Researcher: The exposed edge of a β-strand offers backbone hydrogen bonds, while the greasy patch beside it needs covering without stranding the charges around its rim. That is the problem posed by this site on an RNase H type-1 domain-containing protein from unclassified candidate division Zixibacteria.

The target sequence is: MECFFTSFIREKVSEDGKNALISFTIPDHGIVFRASFKGTVKEVEYAALLALLEFVELNPQLFKNKTLEIYSDSFTLVNQVNRRMYCSKDLEPFRNMALLMQKKIPYSLNLIPVTDNPAMQAIGIANA

The starting minibinder, 63 residues long, is: MEVEEAELRYIDDDGKRVRITAVNDDGKITGSVSSSDPSDLRVDAADLLSLVDIVFARAQKRQ

Here is the predicted structure of the unmutated complex.
Amino acid sequence: MECFFTSFIREKVSEDGKNALISFTIPDHGIVFRASFKGTVKEVEYAALLALLEFVELNPQLFKNKTLEIYSDSFTLVNQVNRRMYCSKDLEPFRNMALLMQKKIPYSLNLIPVTDNPAMQAIGIANA
Amino acid sequence: MEVEEAELRYIDDDGKRVRITAVNDDGKITGSVSSSDPSDLRVDAADLLSLVDIVFARAQKRQ
Repeated sequence: MECFFTSFIREKVSEDGKNALISFTIPDHGIVFRASFKGTVKEVEYAALLALLEFVELNPQLFKNKTLEIYSDSFTLVNQVNRRMYCSKDLEPFRNMALLMQKKIPYSLNLIPVTDNPAMQAIGIANA
Repeated sequence: MEVEEAELRYIDDDGKRVRITAVNDDGKITGSVSSSDPSDLRVDAADLLSLVDIVFARAQKRQ
């Protein structure tokens, strides 16, 4: 089952303080999730991944007996989770949580180009 | 991290479109549902806003 996620951080914080967006999509179920945040969030890419995994955990009837193929357009995140790249101390708790959740939710994490990521369209739809 | 707005869209088992939105307005959560039967919802409006906060709380506990 294919799942996609992404994040977007505004270069300038808006007057209401919102500066980050996340989304995930699960096309087989027509699922589109997005959320906006207030403040500085350097972990925002991991927030998107972990929100997807929490949603899967909360809805076991949709994902029972399925292996998830999760796609990200972040080279760094994909390689940190797959243990191919150094993960900084401030990101380690989030990377470690994704790996801990992998023991219960069988998934693979794969890199795709941003232009092929349907989760990026979900962020664009919010701005349209 | 403080979640301000969230939206979930999905297609239910009957092929019907569902849209749930939630807004955090100074600690007051307001939501709307576009569904013929809200009892079939997988996530309520309050859960949309907390979804990311729960995940960050778990990560900070190092579980």

How do the two meet?

Modeller: Every structure and binding effect here comes from computation, and none from laboratory measurement. The binder's first strand pairs with the target's strand from V32 to K38. Its helix lies across target F33, F37, A47, L50 and F94, with the target's acidic E43, E54 and E57 along the border. Each round makes substitutions in the parent sequence, meaning the best binder so far.

Researcher: The first round is F56→L, in the helix, where the phenylalanine rests against target E43, A47 and F94. Would swapping the parent sequence for this variant improve our hit?

Modeller: No, it's predicted to be a lateral change. Leucine keeps target A47 and F94 but loses E43, so a smaller hydrophobic side chain seems adequate here. The parent sequence stays.

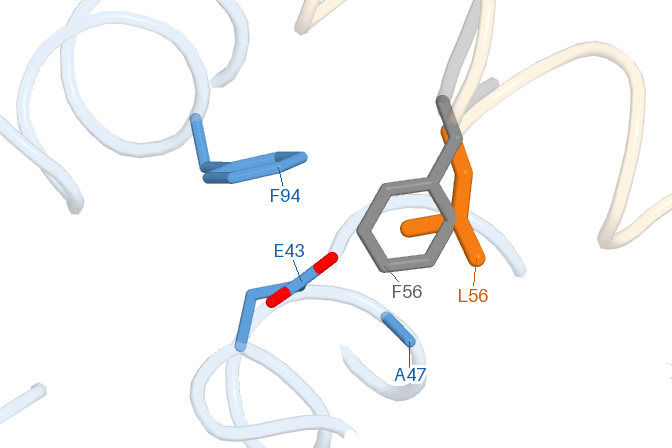
F56→L beside target E43, A47 and F94, with the old side chain gray, the new one orange and target residues blue. In every panel, a dashed line is a polar contact in that particular model; some don't hold up in repeat predictions, and the text doesn't count them.

Researcher: Binder V3, in the first strand, leans on target F37. Does V3→S confer improved recognition of the target?

Modeller: No, modelled recognition is unaffected, and valine stays. Serine only grazes target S36, and binder M1 and E2 lose contacts. New ones elsewhere, including binder V52 with target A47, may compensate.

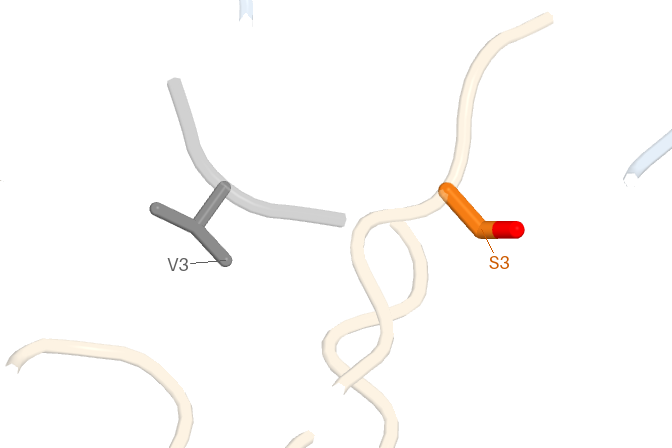
V3→S, with the old binder laid onto the new pose and no target residue near enough to draw.

Researcher: Q63, at the binder's tail, has no steady partner. Does the Q63→M variant bind more tightly than the parent sequence?

Modeller: No, just as tightly in the prediction, so it isn't kept. Methionine reaches target P93, but binder I11 loses its backbone hydrogen bond to target H29, and binder R58 leaves target M97. These changes may cancel.

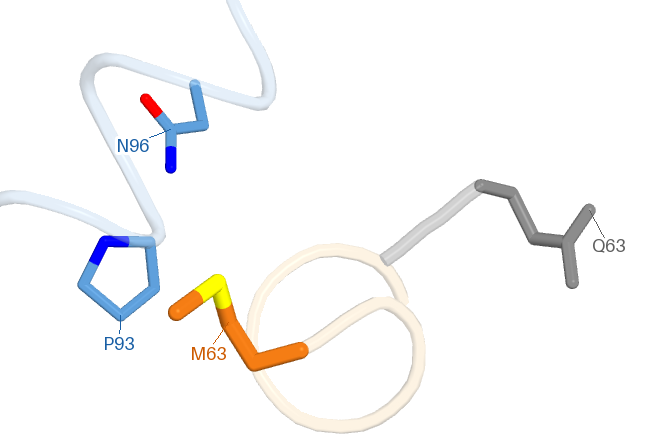
Q63→M near target P93 and N96, with the old binder laid onto the new pose.

Researcher: Next come L8→K and F56→I together. The strand leucine sits against target F33 and F55, and the phenylalanine against target E43, A47 and F94. Does the pair compromise binding?

Modeller: Yes, it compromises predicted binding and is dropped. The variant has no reliable placement, so its contacts can't be read. Putting a charge against aromatic rings in a buried spot is a plausible cost, but the branched isoleucine could also contribute.

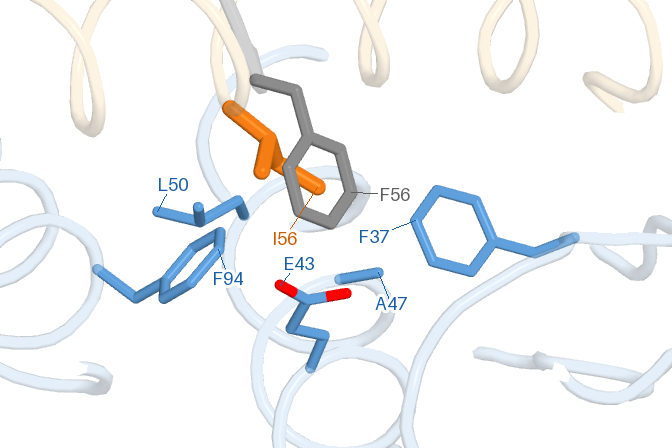
F56→I with target F37, E43, A47, L50 and F94.

Researcher: In the binder's helix, L48 contacts target F33, and I54 just brushes target E54. Does L48→A with I54→K favour binding or disfavour it?

Modeller: Neither, the prediction suggests, so the parent sequence stands. Alanine scarcely reaches target F33, and lysine forms no salt bridge with target E54. Binder L8 and L51 also cover that phenylalanine, which may make the trimming tolerable.

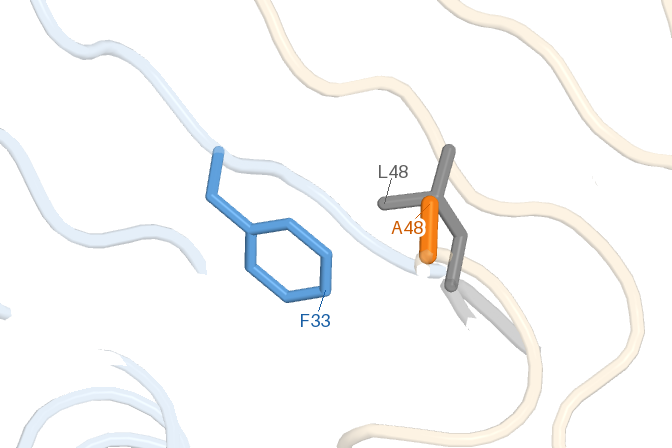
L48→A beside target F33.

Researcher: Now L8→G and V52→Y. The leucine lies on target F33 and F55, and the helix valine on target F37. Do they do anything to binding at all?

Modeller: Yes, they're predicted to weaken it, and neither is kept. No dependable bound arrangement emerges. Glycine removes the side chain and loosens a strand, while tyrosine may crowd the helix face, so either could be responsible.

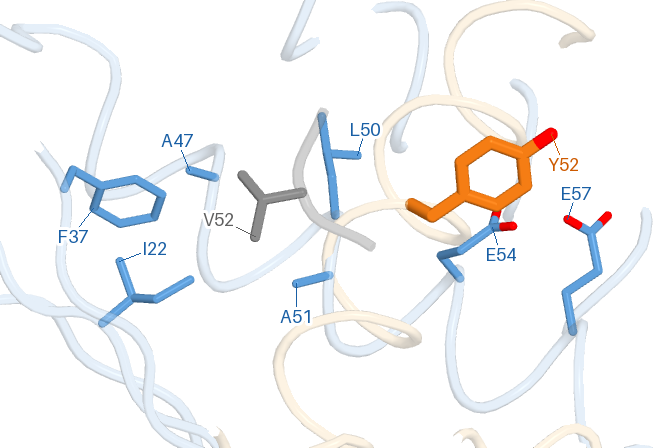
V52→Y laid onto the earlier pose, among target residues including I22, F37, A47 and A51.

Researcher: Binder E4 makes a backbone hydrogen bond with target S36 and touches target K18, F37 and K38. Would taking the E4→R variant improve our hit?

Modeller: No, it's computed as a sideways move, and glutamate stays. Arginine keeps the bond to target S36 and the contact with K38. Tolerance of a charge reversal suggests that charge matters little at this position.

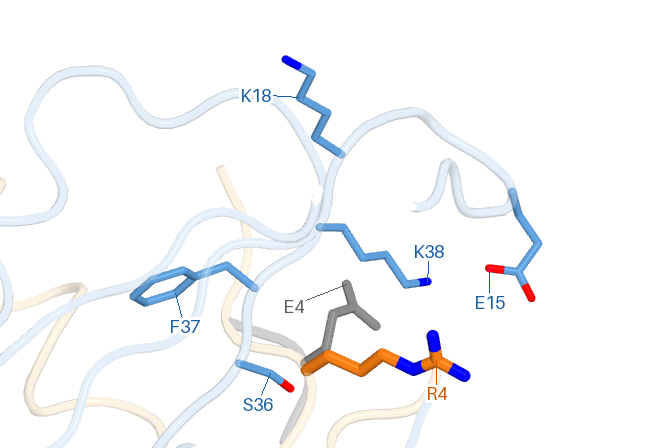
E4→R with target E15, K18, S36, F37 and K38.

Researcher: This round pairs L8→T, at the contact with target F33 and F55, with V55→F, where the helix meets target L50 and E54. Does that improve recognition?

Modeller: No, predicted recognition worsens, and the pair is set aside. The binder can't be placed with confidence. Threonine suits strands but is smaller and more polar than leucine, and phenylalanine may be too bulky for the valine's space. Their effects can't be separated.

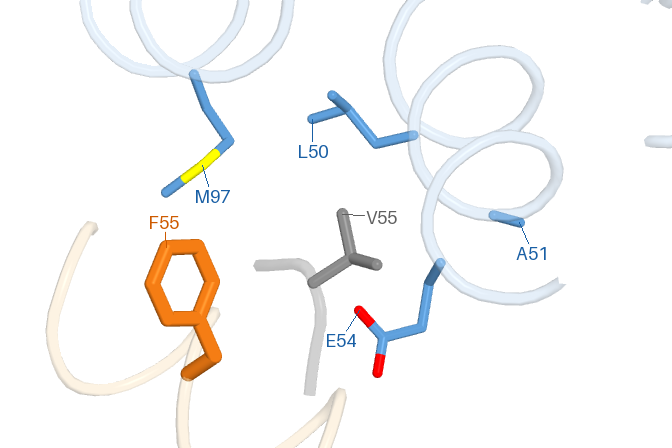
V55→F laid onto the earlier pose, with target L50, A51, E54 and M97.

Researcher: What about I54→S with Q60→R, both in the helix? The isoleucine only skims target E54, and the glutamine has no stable contact. Does this variant bind more tightly?

Modeller: Yes, more tightly by prediction, and it becomes the parent sequence. Serine hydrogen-bonds to target E54, while arginine forms a salt bridge with target E43 and lies against F94. Binder V55 also gains target M101, and binder F56 gains target Y46 and L50. Polar partners for the acidic rim may seat the helix better, though neither substitution can take the credit alone.

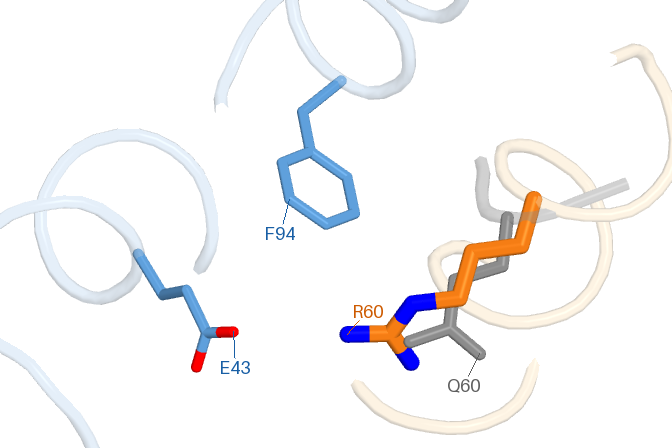
Q60→R with target E43 and F94.

Researcher: Then V43→I changes a loop residue touching target F55, and R60→L replaces that arginine at target E43 and F94. Do they compromise binding relative to the new parent sequence?

Modeller: No, the variant is expected to match it, and isn't adopted. Isoleucine has no steady contact. Leucine gives up the salt bridge but covers target P93 and F94, so hydrophobic contact may stand in for the charge pair.

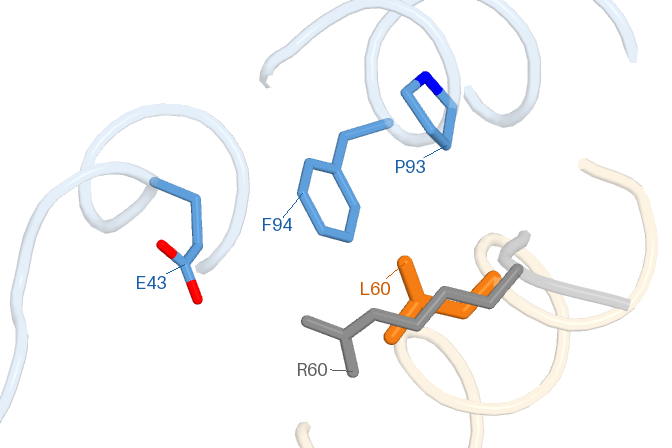
R60→L with target E43, P93 and F94.

Researcher: In this parent sequence, V52 rests on target A47. Does V52→A favour binding or disfavour it?

Modeller: It disfavours it in the model, so valine stays. Alanine touches target F37 instead, while binder V55 loses target M101 and binder F56 loses target Y46 and L50. Valine's bulk probably holds the helix where its neighbours fit well.

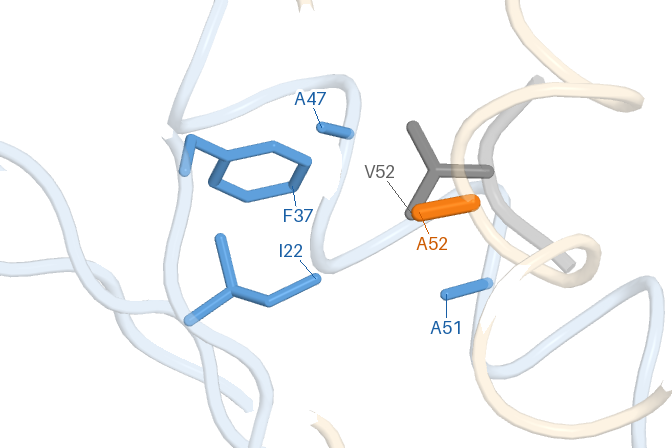
V52→A with target I22, F37, A47 and A51.

Researcher: Binder L41, in a loop, grazes target N59, and binder R62, at the helix end, contacts target L100. Does L41→V with R62→Q do anything to binding?

Modeller: Yes, it strengthens predicted binding, and both are carried forward. Valine has no lasting contact, glutamine still meets target L100, and binder E5 loses its salt bridge to target K18. The contacts don't explain the gain.

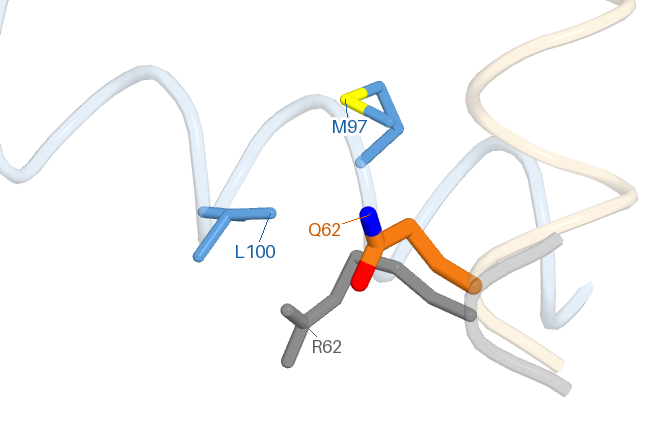
R62→Q with target M97 and L100.

Researcher: On the binder's strand, V3 touches target F37, while E7 engages target R34 through backbone pairing, packing and a salt bridge. Would switching to V3→Y with E7→Q improve our hit?

Modeller: No, it's a large predicted setback, and is discarded. Tyrosine still touches target F37, but glutamine keeps only the backbone bond to target R34, and binder R9 loses its packing against target V32. The missing salt bridge is a likely cause, although tyrosine may share the blame.

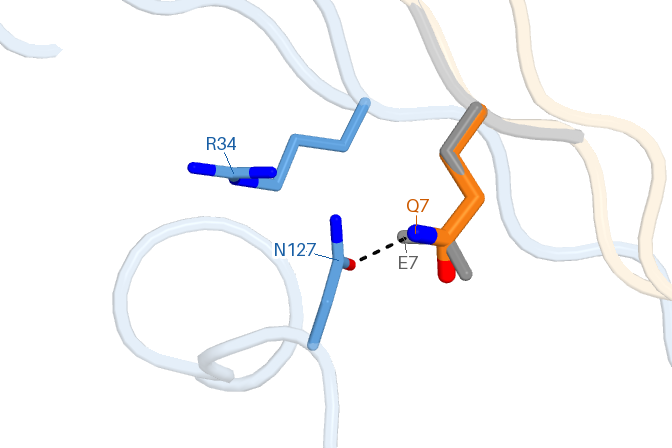
E7→Q with target R34 and N127.

Researcher: Binder D40 sits in a loop with no regular target contact. Does D40→P confer better recognition?

Modeller: No, computed recognition worsens, and aspartate stays. Proline makes only glancing contact with target N59 and L62, which explains little. Its rigid ring might distort the loop.

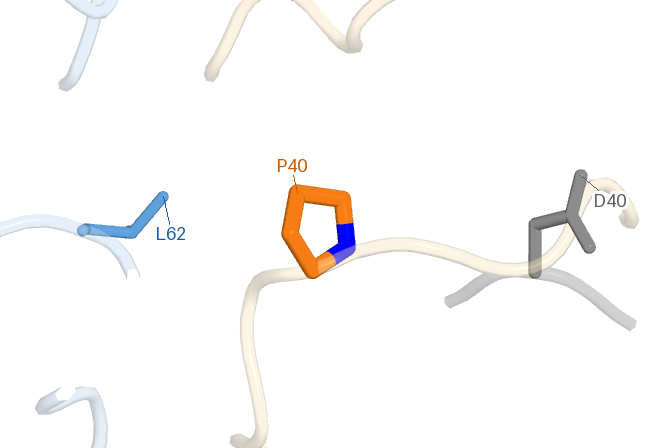
D40→P near target L62, with the old binder laid onto the new pose.

Researcher: E7→D shortens the side chain paired with target R34, and Q62→R restores arginine where glutamine meets target L100. Does this variant bind more tightly than the parent sequence?

Modeller: No, less tightly as modelled, so it isn't retained. Aspartate keeps the backbone bond and salt bridge but no longer packs against target R34, which now has the like charge of binder R19 nearby. The restored arginine still touches target L100. Glutamate's reach may matter, but this round also undoes half of an earlier favourable pair.

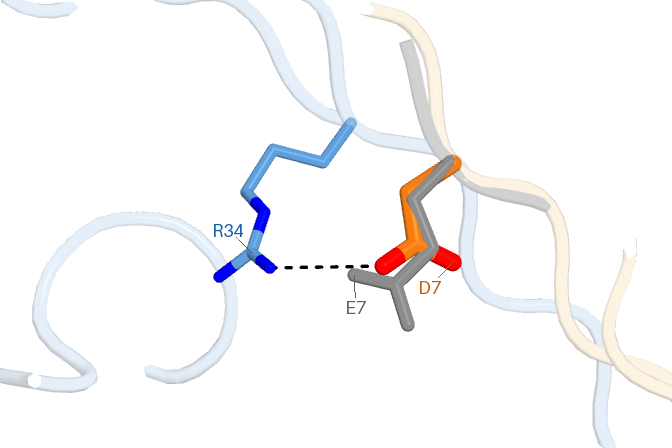
E7→D beside target R34.

Researcher: V52→A comes up again in the current parent sequence, where valine still sits on target A47. Does it compromise binding here?

Modeller: Yes, the predicted loss is large, and valine remains. Alanine hardly reaches target I22 and A51, and binder V55 again loses target M101. Both isolated tests suggest that a methyl group underfills this space.

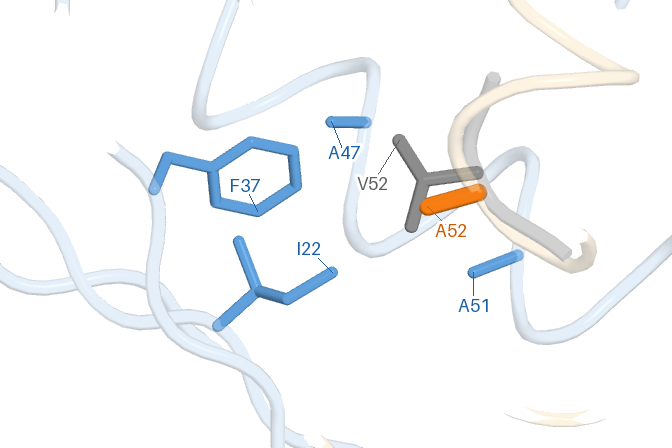
V52→A among target I22, F37, A47 and A51.

Researcher: Now E4→I with D53→P. The glutamate pairs with the backbone of target S36 and touches K38, while the helix aspartate has no steady partner. Does the combination favour binding or disfavour it?

Modeller: It favours it, by prediction, and both join the parent sequence. Isoleucine keeps those contacts and adds target K18, with which binder E5 regains its salt bridge. Proline makes no steady contact. A β-branched residue may stabilise the strand, but proline, which often bends helices, could have an indirect effect too.

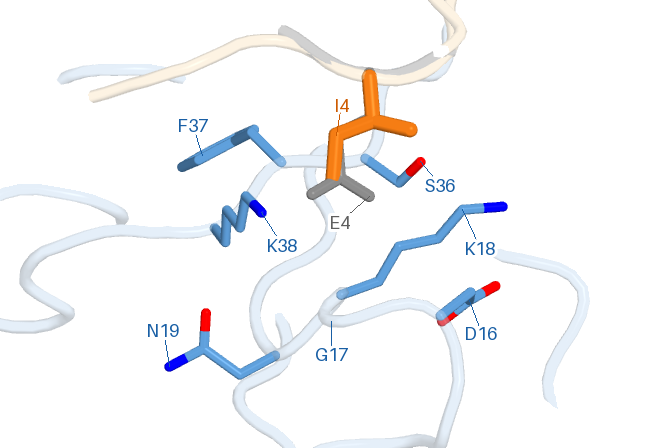
E4→I with target residues including K18, S36, F37 and K38.

Researcher: Binder L8 contacts target F33 and F55. Binder R9 pairs with the backbone of target V32, close to the like charge of target R34. Does L8→F with R9→M affect binding at all?

Modeller: Yes, it weakens modelled binding, so the parent sequence holds. Phenylalanine adds target I31 to the leucine's partners, and methionine keeps the backbone bond while packing against target V32. Those apparent gains don't account for the loss, though the larger ring might fit with strain.

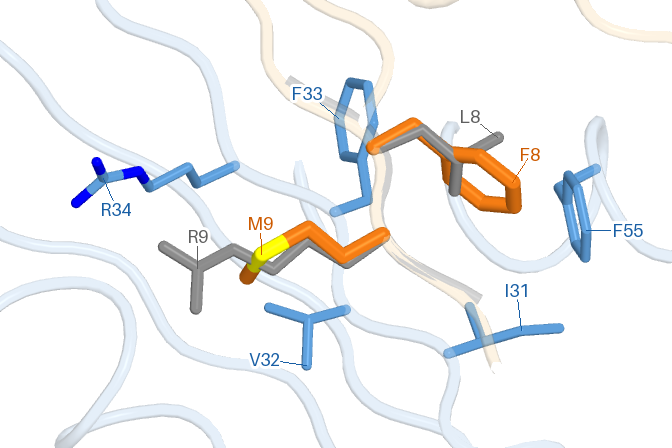
L8→F and R9→M with target I31, V32, F33, R34 and F55.

Researcher: Binder E5 has a backbone bond to target S36, plus packing and a salt bridge with target K18. Would swapping the parent sequence for the E5→M variant improve our hit?

Modeller: Yes, it's a predicted improvement, and is kept. Methionine retains only the backbone bond, so the contacts offer no explanation. The salt bridge to target K18 appears dispensable.

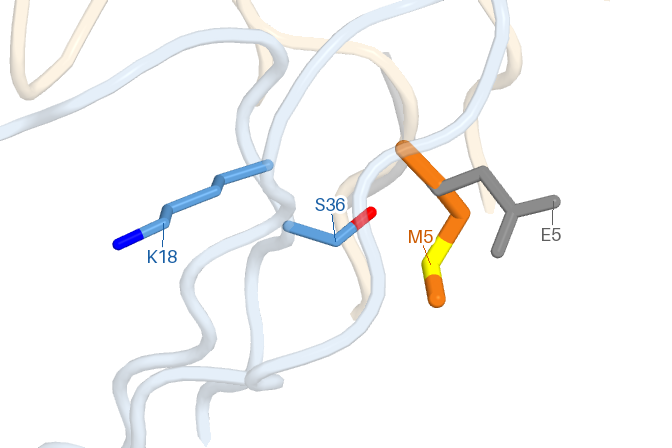
E5→M with target K18 and S36.

Researcher: Which design comes out best overall?

Modeller: That one, carrying E4→I, E5→M, L41→V, D53→P, I54→S, Q60→R and R62→Q. It is predicted to bind far better than the start, with a confidently modelled interface.

Its sequence is: MEVIMAELRYIDDDGKRVRITAVNDDGKITGSVSSSDPSDVRVDAADLLSLVPSVFARARKQQ

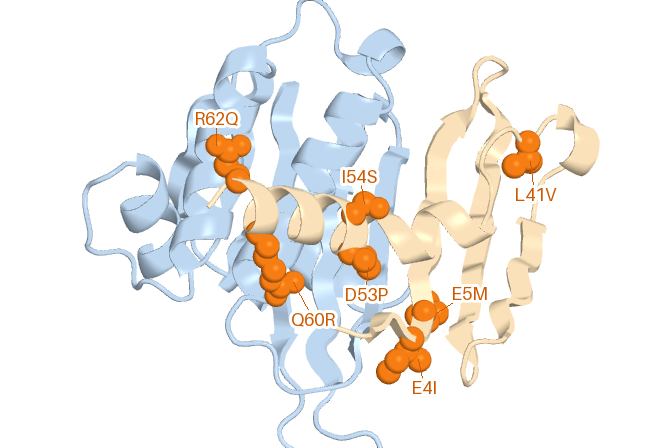
The final complex, with the target pale blue, the binder pale orange and side chains that differ from the start as orange spheres.

Researcher: So what does this target want from a binder?

Modeller: The predictions favour a strand, binder positions 2 to 11, that pairs with the target's backbone between H29 and K38. Along it they favour glutamate at 7 for target R34 and leucine at 8 against target F33 and F55. Every replacement at those positions fares worse, although each comes with another substitution. The best design has uncharged side chains at 4 and 5.

On the binder's helix, the clearest preference is valine at 52, against target F37 and A47. Binder L51, V55 and F56 extend that hydrophobic face, with leucine tolerated at 56 in the starting design. At the rim, serine at 54 and arginine at 60 are favoured together, meeting target E54 and E43, though leucine at 60 appears to serve too. Valine at 41 with glutamine at 62 also helps, for unclear reasons.

The predictions argue against shrinking binder position 52 or putting proline at 40. Less certainly, they discourage large rings at 52 and 55, a neutral or shorter side chain at 7, and a charged, polar, tiny or bulkier one at 8. Extra contacts alone are a poor guide to better predicted binding.